The target was a bacterial SEFIR domain-containing protein.

Target sequence: MSTSVPKVFLSYSHDNAEHKQWVLDLATRLVNGGIDARIDAWSLGAGDDLPHFMETQLAEVDRVIMVCTSNYVNKANKGTGGVGYEKMIVTSSLMSRIDDNKIIPIIRQQGTNDVPTFLKSKLYIDFSNDKEFEAVIDDLMRAVHGSPLYKKPELGSNPYQTAESKPAESKTDKQTELLKAMVERYELGTNNFYFQDLHNMLNCSRMFAEVHVENLLEKNLINSSIQRSPISGSVTVYSLTSNAKKMAMQFGWVTE

Starting minibinder sequence: NNEEIVRGMTKAERRRGFAAASDIKDVVYARLKRLKGDPKAAERRAELQRMAEELTELLLLMQN

Co-folded model of the target and the binder:
Amino acid sequence: MSTSVPKVFLSYSHDNAEHKQWVLDLATRLVNGGIDARIDAWSLGAGDDLPHFMETQLAEVDRVIMVCTSNYVNKANKGTGGVGYEKMIVTSSLMSRIDDNKIIPIIRQQGTNDVPTFLKSKLYIDFSNDKEFEAVIDDLMRAVHGSPLYKKPELGSNPYQTAESKPAESKTDKQTELLKAMVERYELGTNNFYFQDLHNMLNCSRMFAEVHVENLLEKNLINSSIQRSPISGSVTVYSLTSNAKKMAMQFGWVTE
Amino acid sequence: NNEEIVRGMTKAERRRGFAAASDIKDVVYARLKRLKGDPKAAERRAELQRMAEELTELLLLMQN
Repeated sequence: MSTSVPKVFLSYSHDNAEHKQWVLDLATRLVNGGIDARIDAWSLGAGDDLPHFMETQLAEVDRVIMVCTSNYVNKANKGTGGVGYEKMIVTSSLMSRIDDNKIIPIIRQQGTNDVPTFLKSKLYIDFSNDKEFEAVIDDLMRAVHGSPLYKKPELGSNPYQTAESKPAESKTDKQTELLKAMVERYELGTNNFYFQDLHNMLNCSRMFAEVHVENLLEKNLINSSIQRSPISGSVTVYSLTSNAKKMAMQFGWVTE
Repeated sequence: NNEEIVRGMTKAERRRGFAAASDIKDVVYARLKRLKGDPKAAERRAELQRMAEELTELLLLMQN
């Protein structure tokens, strides 16, 4: 039906060689079932890169399968895998609230059915009995093939499309594009933007985004203020001005 | 609580966490756009708004 192959990432703890092989076997069965299962066993040496891999893959994949052994749950709840596990839990918790079907907990435990605390209300699929593996994997495949609530748009995957041969995308076009994107976000509930937010709204280099922001400031269509972060110090925040809001109404970018 | 989590992160971890949280924030706004005007989705939109606010605060804490 859909032309896209579901992309999944398997998150697991390095309990022992048998468990790692079991996870690799599961990934192989998912691939054989038409699922792009991602488990980067060859590039994850120690646990140092697992949290980084999780962060980059969460935006790209349709589902995350969390293989919940007792060790995995302990690491997720107590942060015993270091700061990397804590940031993974924060990121995964936020994603599970956005897309109820994004995180699929599966259980591999002896006599218990624990999941990380932030997943307590989610239905899990129990793989603890190896004799039932063949019946249970069908349930997992159905869960993976369920419609995702959202697929991440391709990130500006073409920012380097011969940028030097186009020394400046029209300032007016990019400035208008940026302003329209800010107005859209304003209508969705925010008038506070960091530079990274504005850069993400454009498909251009950082230097070009800085110039477009500066031009909007010069035109009094946005303003800037300083916000204090308890950790990062001072951060510049950009906001739409009254002039920009009036302009958006004049151009019909917003509906009555 | 987010402040405590971020204080425990290295500079490199904050940089990576910032990028991931920024991508998630884009996802939240795309979902809010999809649900705009749906009267049956009012509670879901409110939850997504709170999540967008939480992501914005998390990004502020992780800013380099």

All structures and changes in binding described here were predicted by computation, and none was confirmed by measurement.

## Step 1: R31P

With R31P, predicted binding came out weaker than for the parent, here the starting design. Neither sequence could be placed reliably on the target, so no contacts could be compared. Proline lacks a backbone NH and may have disturbed binder helix 2.

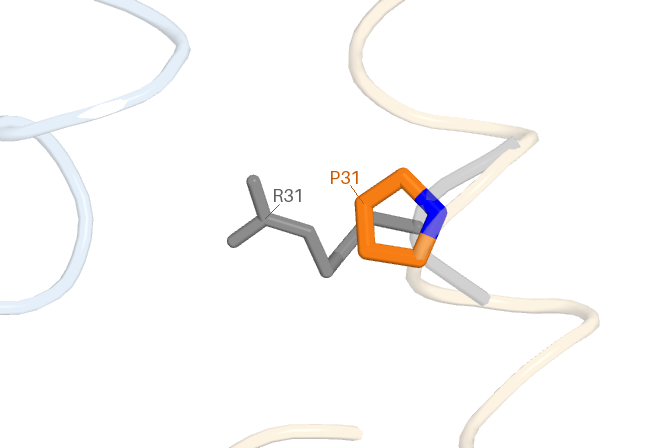
R31P, with the old side chain in gray and the new in orange; target residues, blue in close-ups, were too distant to be drawn here. These views use one predicted model apiece and draw its polar contacts as dashes; only those that persist from model to model count as bonds in the text.

## Step 2: L61R

With L61R in helix 3, the binder was predicted to grip the target worse. The substitution exchanged a hydrophobic side chain for a charged one, but both binding modes were uncertain and the cause remained open.

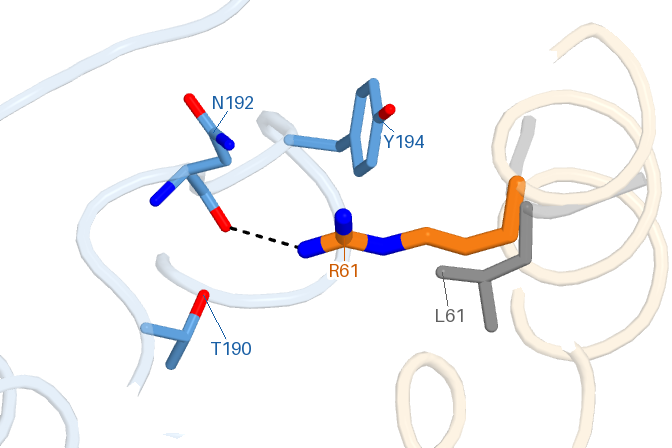
L61R, shown with target T190, N192 and Y194.

## Step 3: R34K

Against the target, the R34K variant was predicted to perform far better, and it became the parent. The binder now had a defined placement, yet its K34, in helix 2, made no consistent contact with the target. The contacts did not explain so large an effect from exchanging two positive residues.

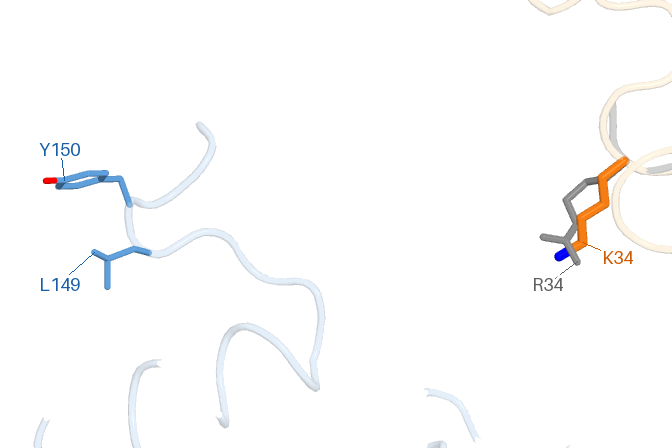
R34K, shown with target L149 and Y150.

## Step 4: L60N

In the computational screen, L60N was predicted to weaken binding greatly. L60 of binder helix 3 had rested against target Q227, S229 and V235, with a backbone hydrogen bond to S229. The variant had no dependable placement, suggesting that polar asparagine could not replace leucine's packing.

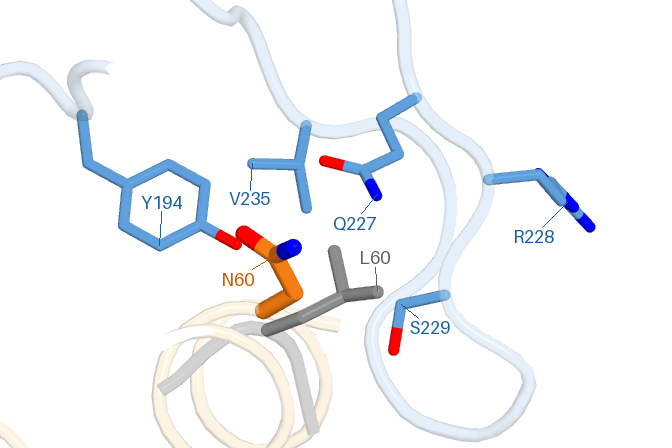
L60N among target residues including Q227, S229 and V235.

## Step 5: Q49N

Introduced into helix 3, Q49N gave a severely compromised predicted affinity. The glutamine had formed a hydrogen bond to the backbone of target L188, and without it the binding mode became uncertain. Asparagine carries the same amide on a chain one carbon shorter, so it probably lacked the reach.

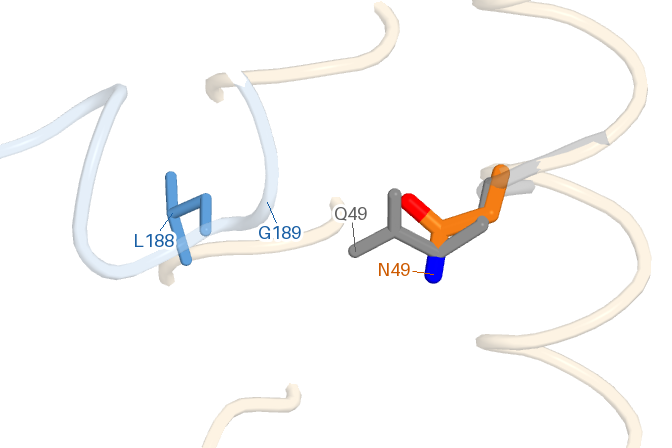
Q49N beside target L188 and G189.

## Step 6: D26H

With D26H in helix 2, computed binding came out about equal to that of the parent, which was kept. The aspartate had formed a salt bridge with target R185 and a hydrogen bond to N200, while lying near negatively charged D197. In a shifted pose, histidine hydrogen-bonded to R185 and leaned on N200. Relief of repulsion may have offset the lost salt bridge.

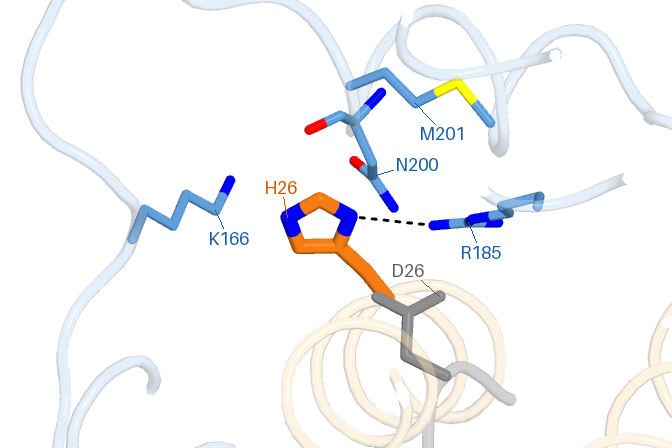
D26H, shown with target K166, R185, N200 and M201.

## Step 7: Q63A

With Q63A, the modelled binder gripped the target better, and R34K+Q63A became the parent. At this position in the binder's terminal loop, both residues touched target V235 and made a backbone hydrogen bond to S232, so the long side chain appeared dispensable. The binder also shifted: its L55 met target L94, while its E3 and L60 left target P230 and V235, respectively.

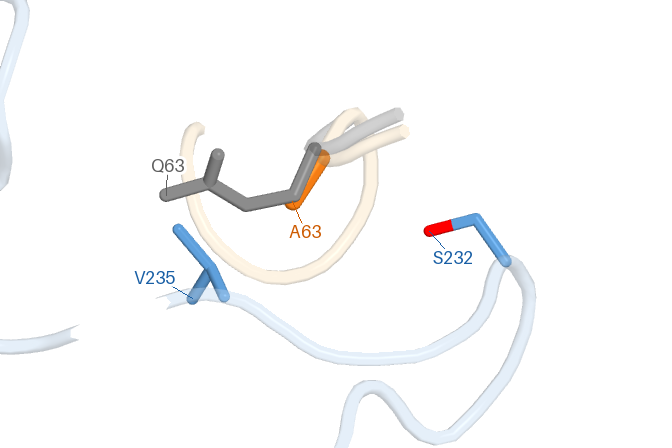
Q63A beside target S232 and V235.

## Step 8: R31E

The R31E variant was predicted to perform on par with the parent and was not retained. The arginine in helix 2 had only grazed target E60, and after a shift in pose the glutamate only grazed target Y150. Such marginal contact may explain why reversing the charge mattered little, given that glutamate, unlike proline, suits a helix.

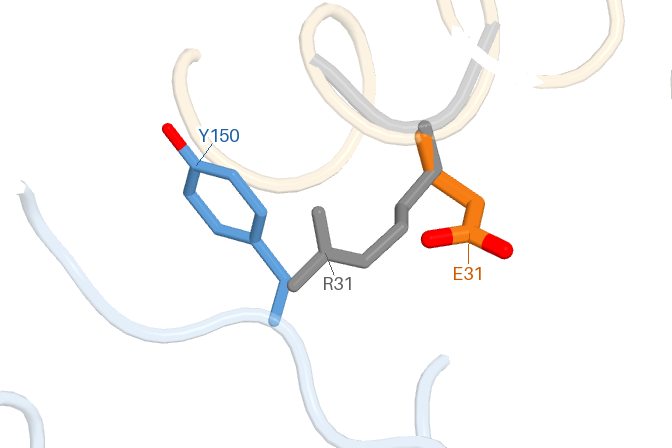
R31E, shown with target Y150.

## Step 9: A30L

A30L was predicted to leave binding essentially unchanged, and the parent stood. The alanine in helix 2 had no regular partner, and leucine merely brushed target N158. The added hydrophobic surface apparently found little to cover.

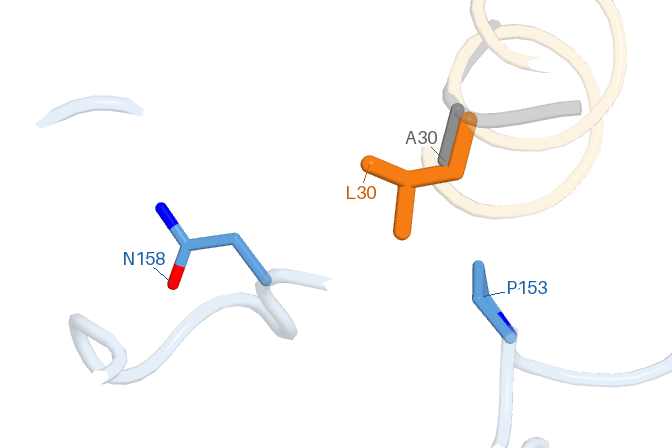
A30L, shown with target P153 and N158.

## Step 10: A63T

Introduced into the terminal loop, A63T sharply lowered the computed affinity. Threonine kept alanine's contacts with target S232 and V235, and binder I24 even gained one with target L58, so the contacts did not account for the loss. Branching close to the backbone may have been awkward here.

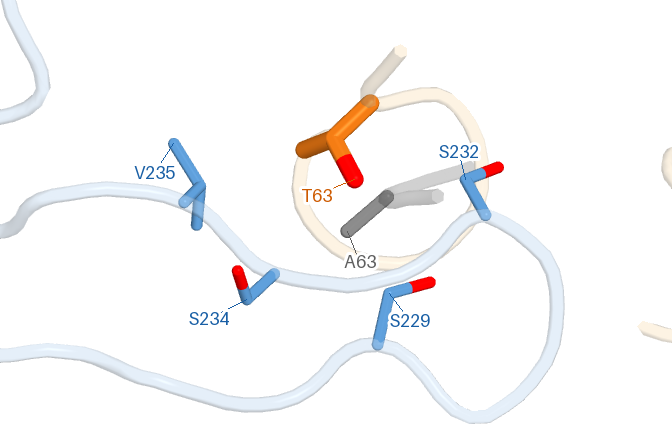
A63T among target S229, S232, S234 and V235.

## Step 11: L60F

With L60F, predicted binding came out far weaker than for the parent. Leucine had lain against target Q227, S229 and P230; phenylalanine traded Q227 for R228 and added a backbone hydrogen bond to S232. Meanwhile, binder T56 lost its backbone hydrogen bond to target Y194. Together with L60N, this suggested a site sensitive to both size and polarity.

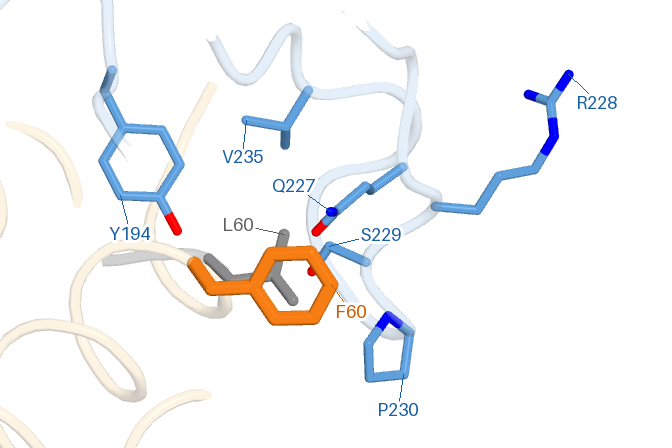
L60F among target residues including Q227, R228, S229 and P230.

## Step 12: L59Q

With L59Q in helix 3, the binder was expected to grip the target better, making R34K+L59Q+Q63A the parent. Both side chains rested on target Y194, but the pose moved. Binder M9, F18 and A20 gained contacts with target I98, V235 and R97, respectively, and binder D26 drew away from the like charge of target D197. These changes may have outweighed the loss of a hydrogen bond from binder S22 to target N200 and of packing between binder I24 and target T91.

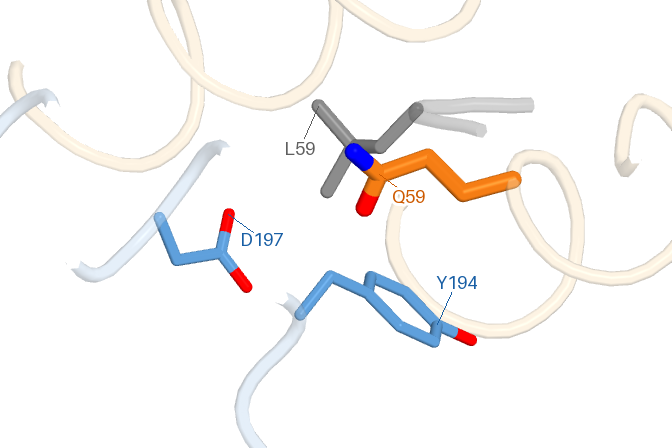
L59Q beside target Y194 and D197.

## Step 13: S22K

The S22K variant performed far worse than the parent in the prediction. The serine in helix 2 had sat against target Q196 and D197, hydrogen-bonding to the latter, whereas the variant found no reliable placement. Although lysine complements aspartate in charge, it was probably too long for this close approach.

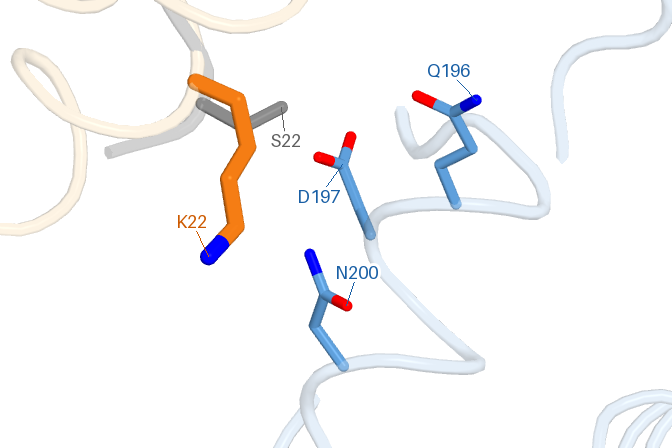
S22K, shown with target Q196, D197 and N200.

## Step 14: Y29E

Y29E was predicted to weaken binding greatly. The tyrosine in helix 2 had covered target R185, L188 and T190, and with glutamate the binding mode was no longer well defined. Any attraction to R185 apparently could not make up for the broad surface of the ring.

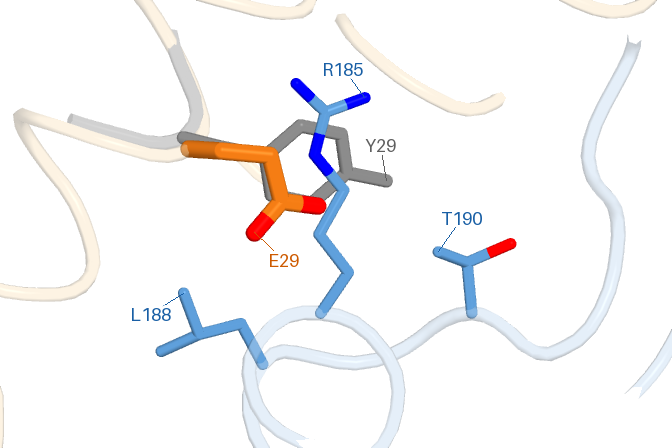
Y29E beside target R185, L188 and T190.

## Step 15: E54R

Introduced into helix 3, E54R compromised the predicted affinity. Glutamate had no lasting target contact, while arginine reached target I98 and hydrogen-bonded to its backbone. The binder shifted, however, bringing its N2 and I5 onto target R97 while its A20 and D23 left R97 and its M9 left I98. The new contacts may have been worth less than those displaced, which included the D23 salt bridge.

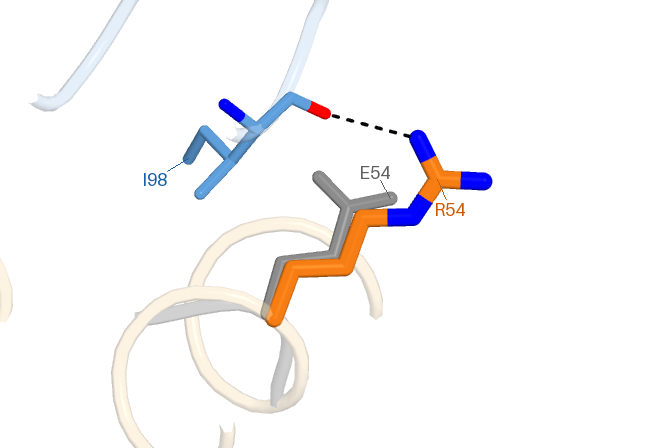
E54R beside target I98.

## Step 16: A63S

With A63S, modelled binding came out about equal to the parent's, and alanine was kept. Alanine had touched target S234 and V235; serine retained only V235. Binder A19 gained contact with target Q196, while binder L61 lost a backbone hydrogen bond to target S229. Taken with glutamine and threonine, the result suggested that position 63 preferred a small, unbranched residue.

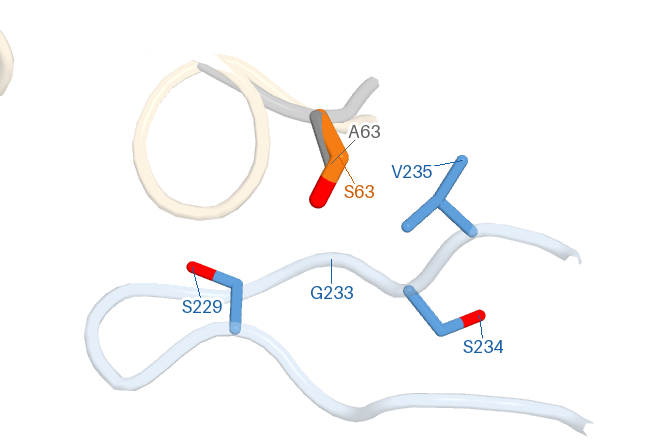
A63S among target S229, G233, S234 and V235.

## Step 17: F18L

With F18L in helix 2, the binder was predicted to hold the target less well. Phenylalanine had spanned target Y194, Q196 and V235, whereas leucine scarcely reached Q196. The binder shifted, gaining contacts at target P230 and V83 but losing others at R97 and I98. The smaller side chain probably could not fill the ring's place.

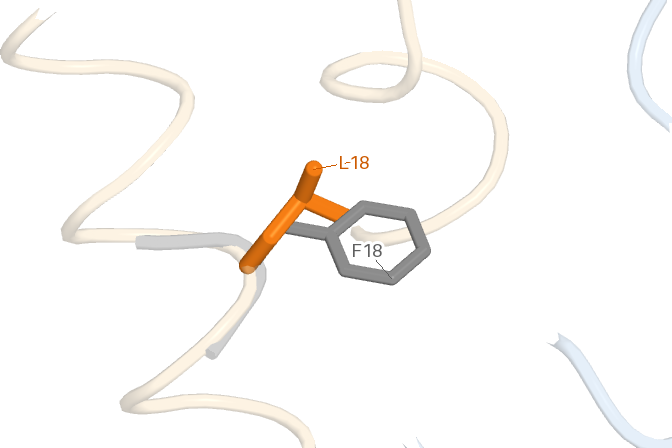
F18L, with no target residue near enough to be drawn.

## Step 18: Y29D

Against the target, the Y29D variant was predicted to perform far worse than the parent. Once the ring lying on target R185, L188 and T190 was removed, the binder could not be positioned with confidence. As with glutamate, a small acidic side chain seemed a poor match for this partly hydrophobic patch.

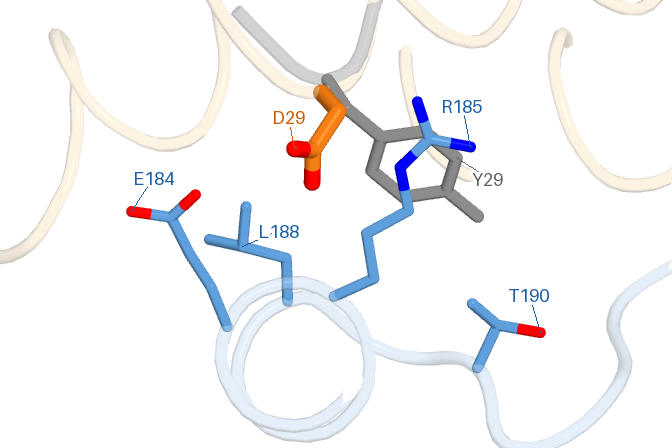
Y29D, shown with target E184, R185, L188 and T190.

## What the predictions favored

The best design of the series was R34K+L59Q+Q63A, which had a confidently modelled interface and was predicted to bind far better than the start.

Final sequence: NNEEIVRGMTKAERRRGFAAASDIKDVVYARLKKLKGDPKAAERRAELQRMAEELTELQLLMAN

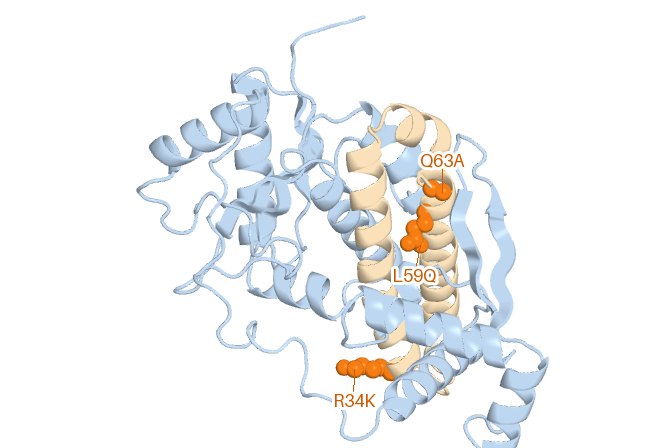
The whole final complex, with the target in pale blue, the binder in pale orange and the side chains of R34K+L59Q+Q63A as orange spheres.

The predictions favored a binder that met this target mainly through helices 2 and 3, with three well-fitted packing residues. These were aromatic Y29 on target R185, L188 and T190; aromatic F18 on target Y194, Q196 and V235; and aliphatic L60 along target Q227 to P230. Polar contacts appeared to depend on length, with binder Q49 long enough to reach the backbone of target L188 and binder S22 small enough to sit against target D197.

Lysine was preferred to arginine at binder position 34 and glutamine to leucine at 59, although their own contacts did not show why. Position 63 did best with alanine or serine. In the final model, binder D23, K25, D26 and K33 also formed salt bridges with target R97, D197, R185 and E184, respectively, and binder R31 and R44 paired with target E86. The value of these pairs was less clear, since only D26 and R31 were varied and each tolerated a replacement in an earlier parent.

The predictions disfavored acidic residues at binder position 29, asparagine or phenylalanine at 60, a shorter amide at 49, lysine at 22 and threonine at 63 most strongly. Leucine at 18, proline at 31 and arginine at 54 or 61 carried smaller penalties.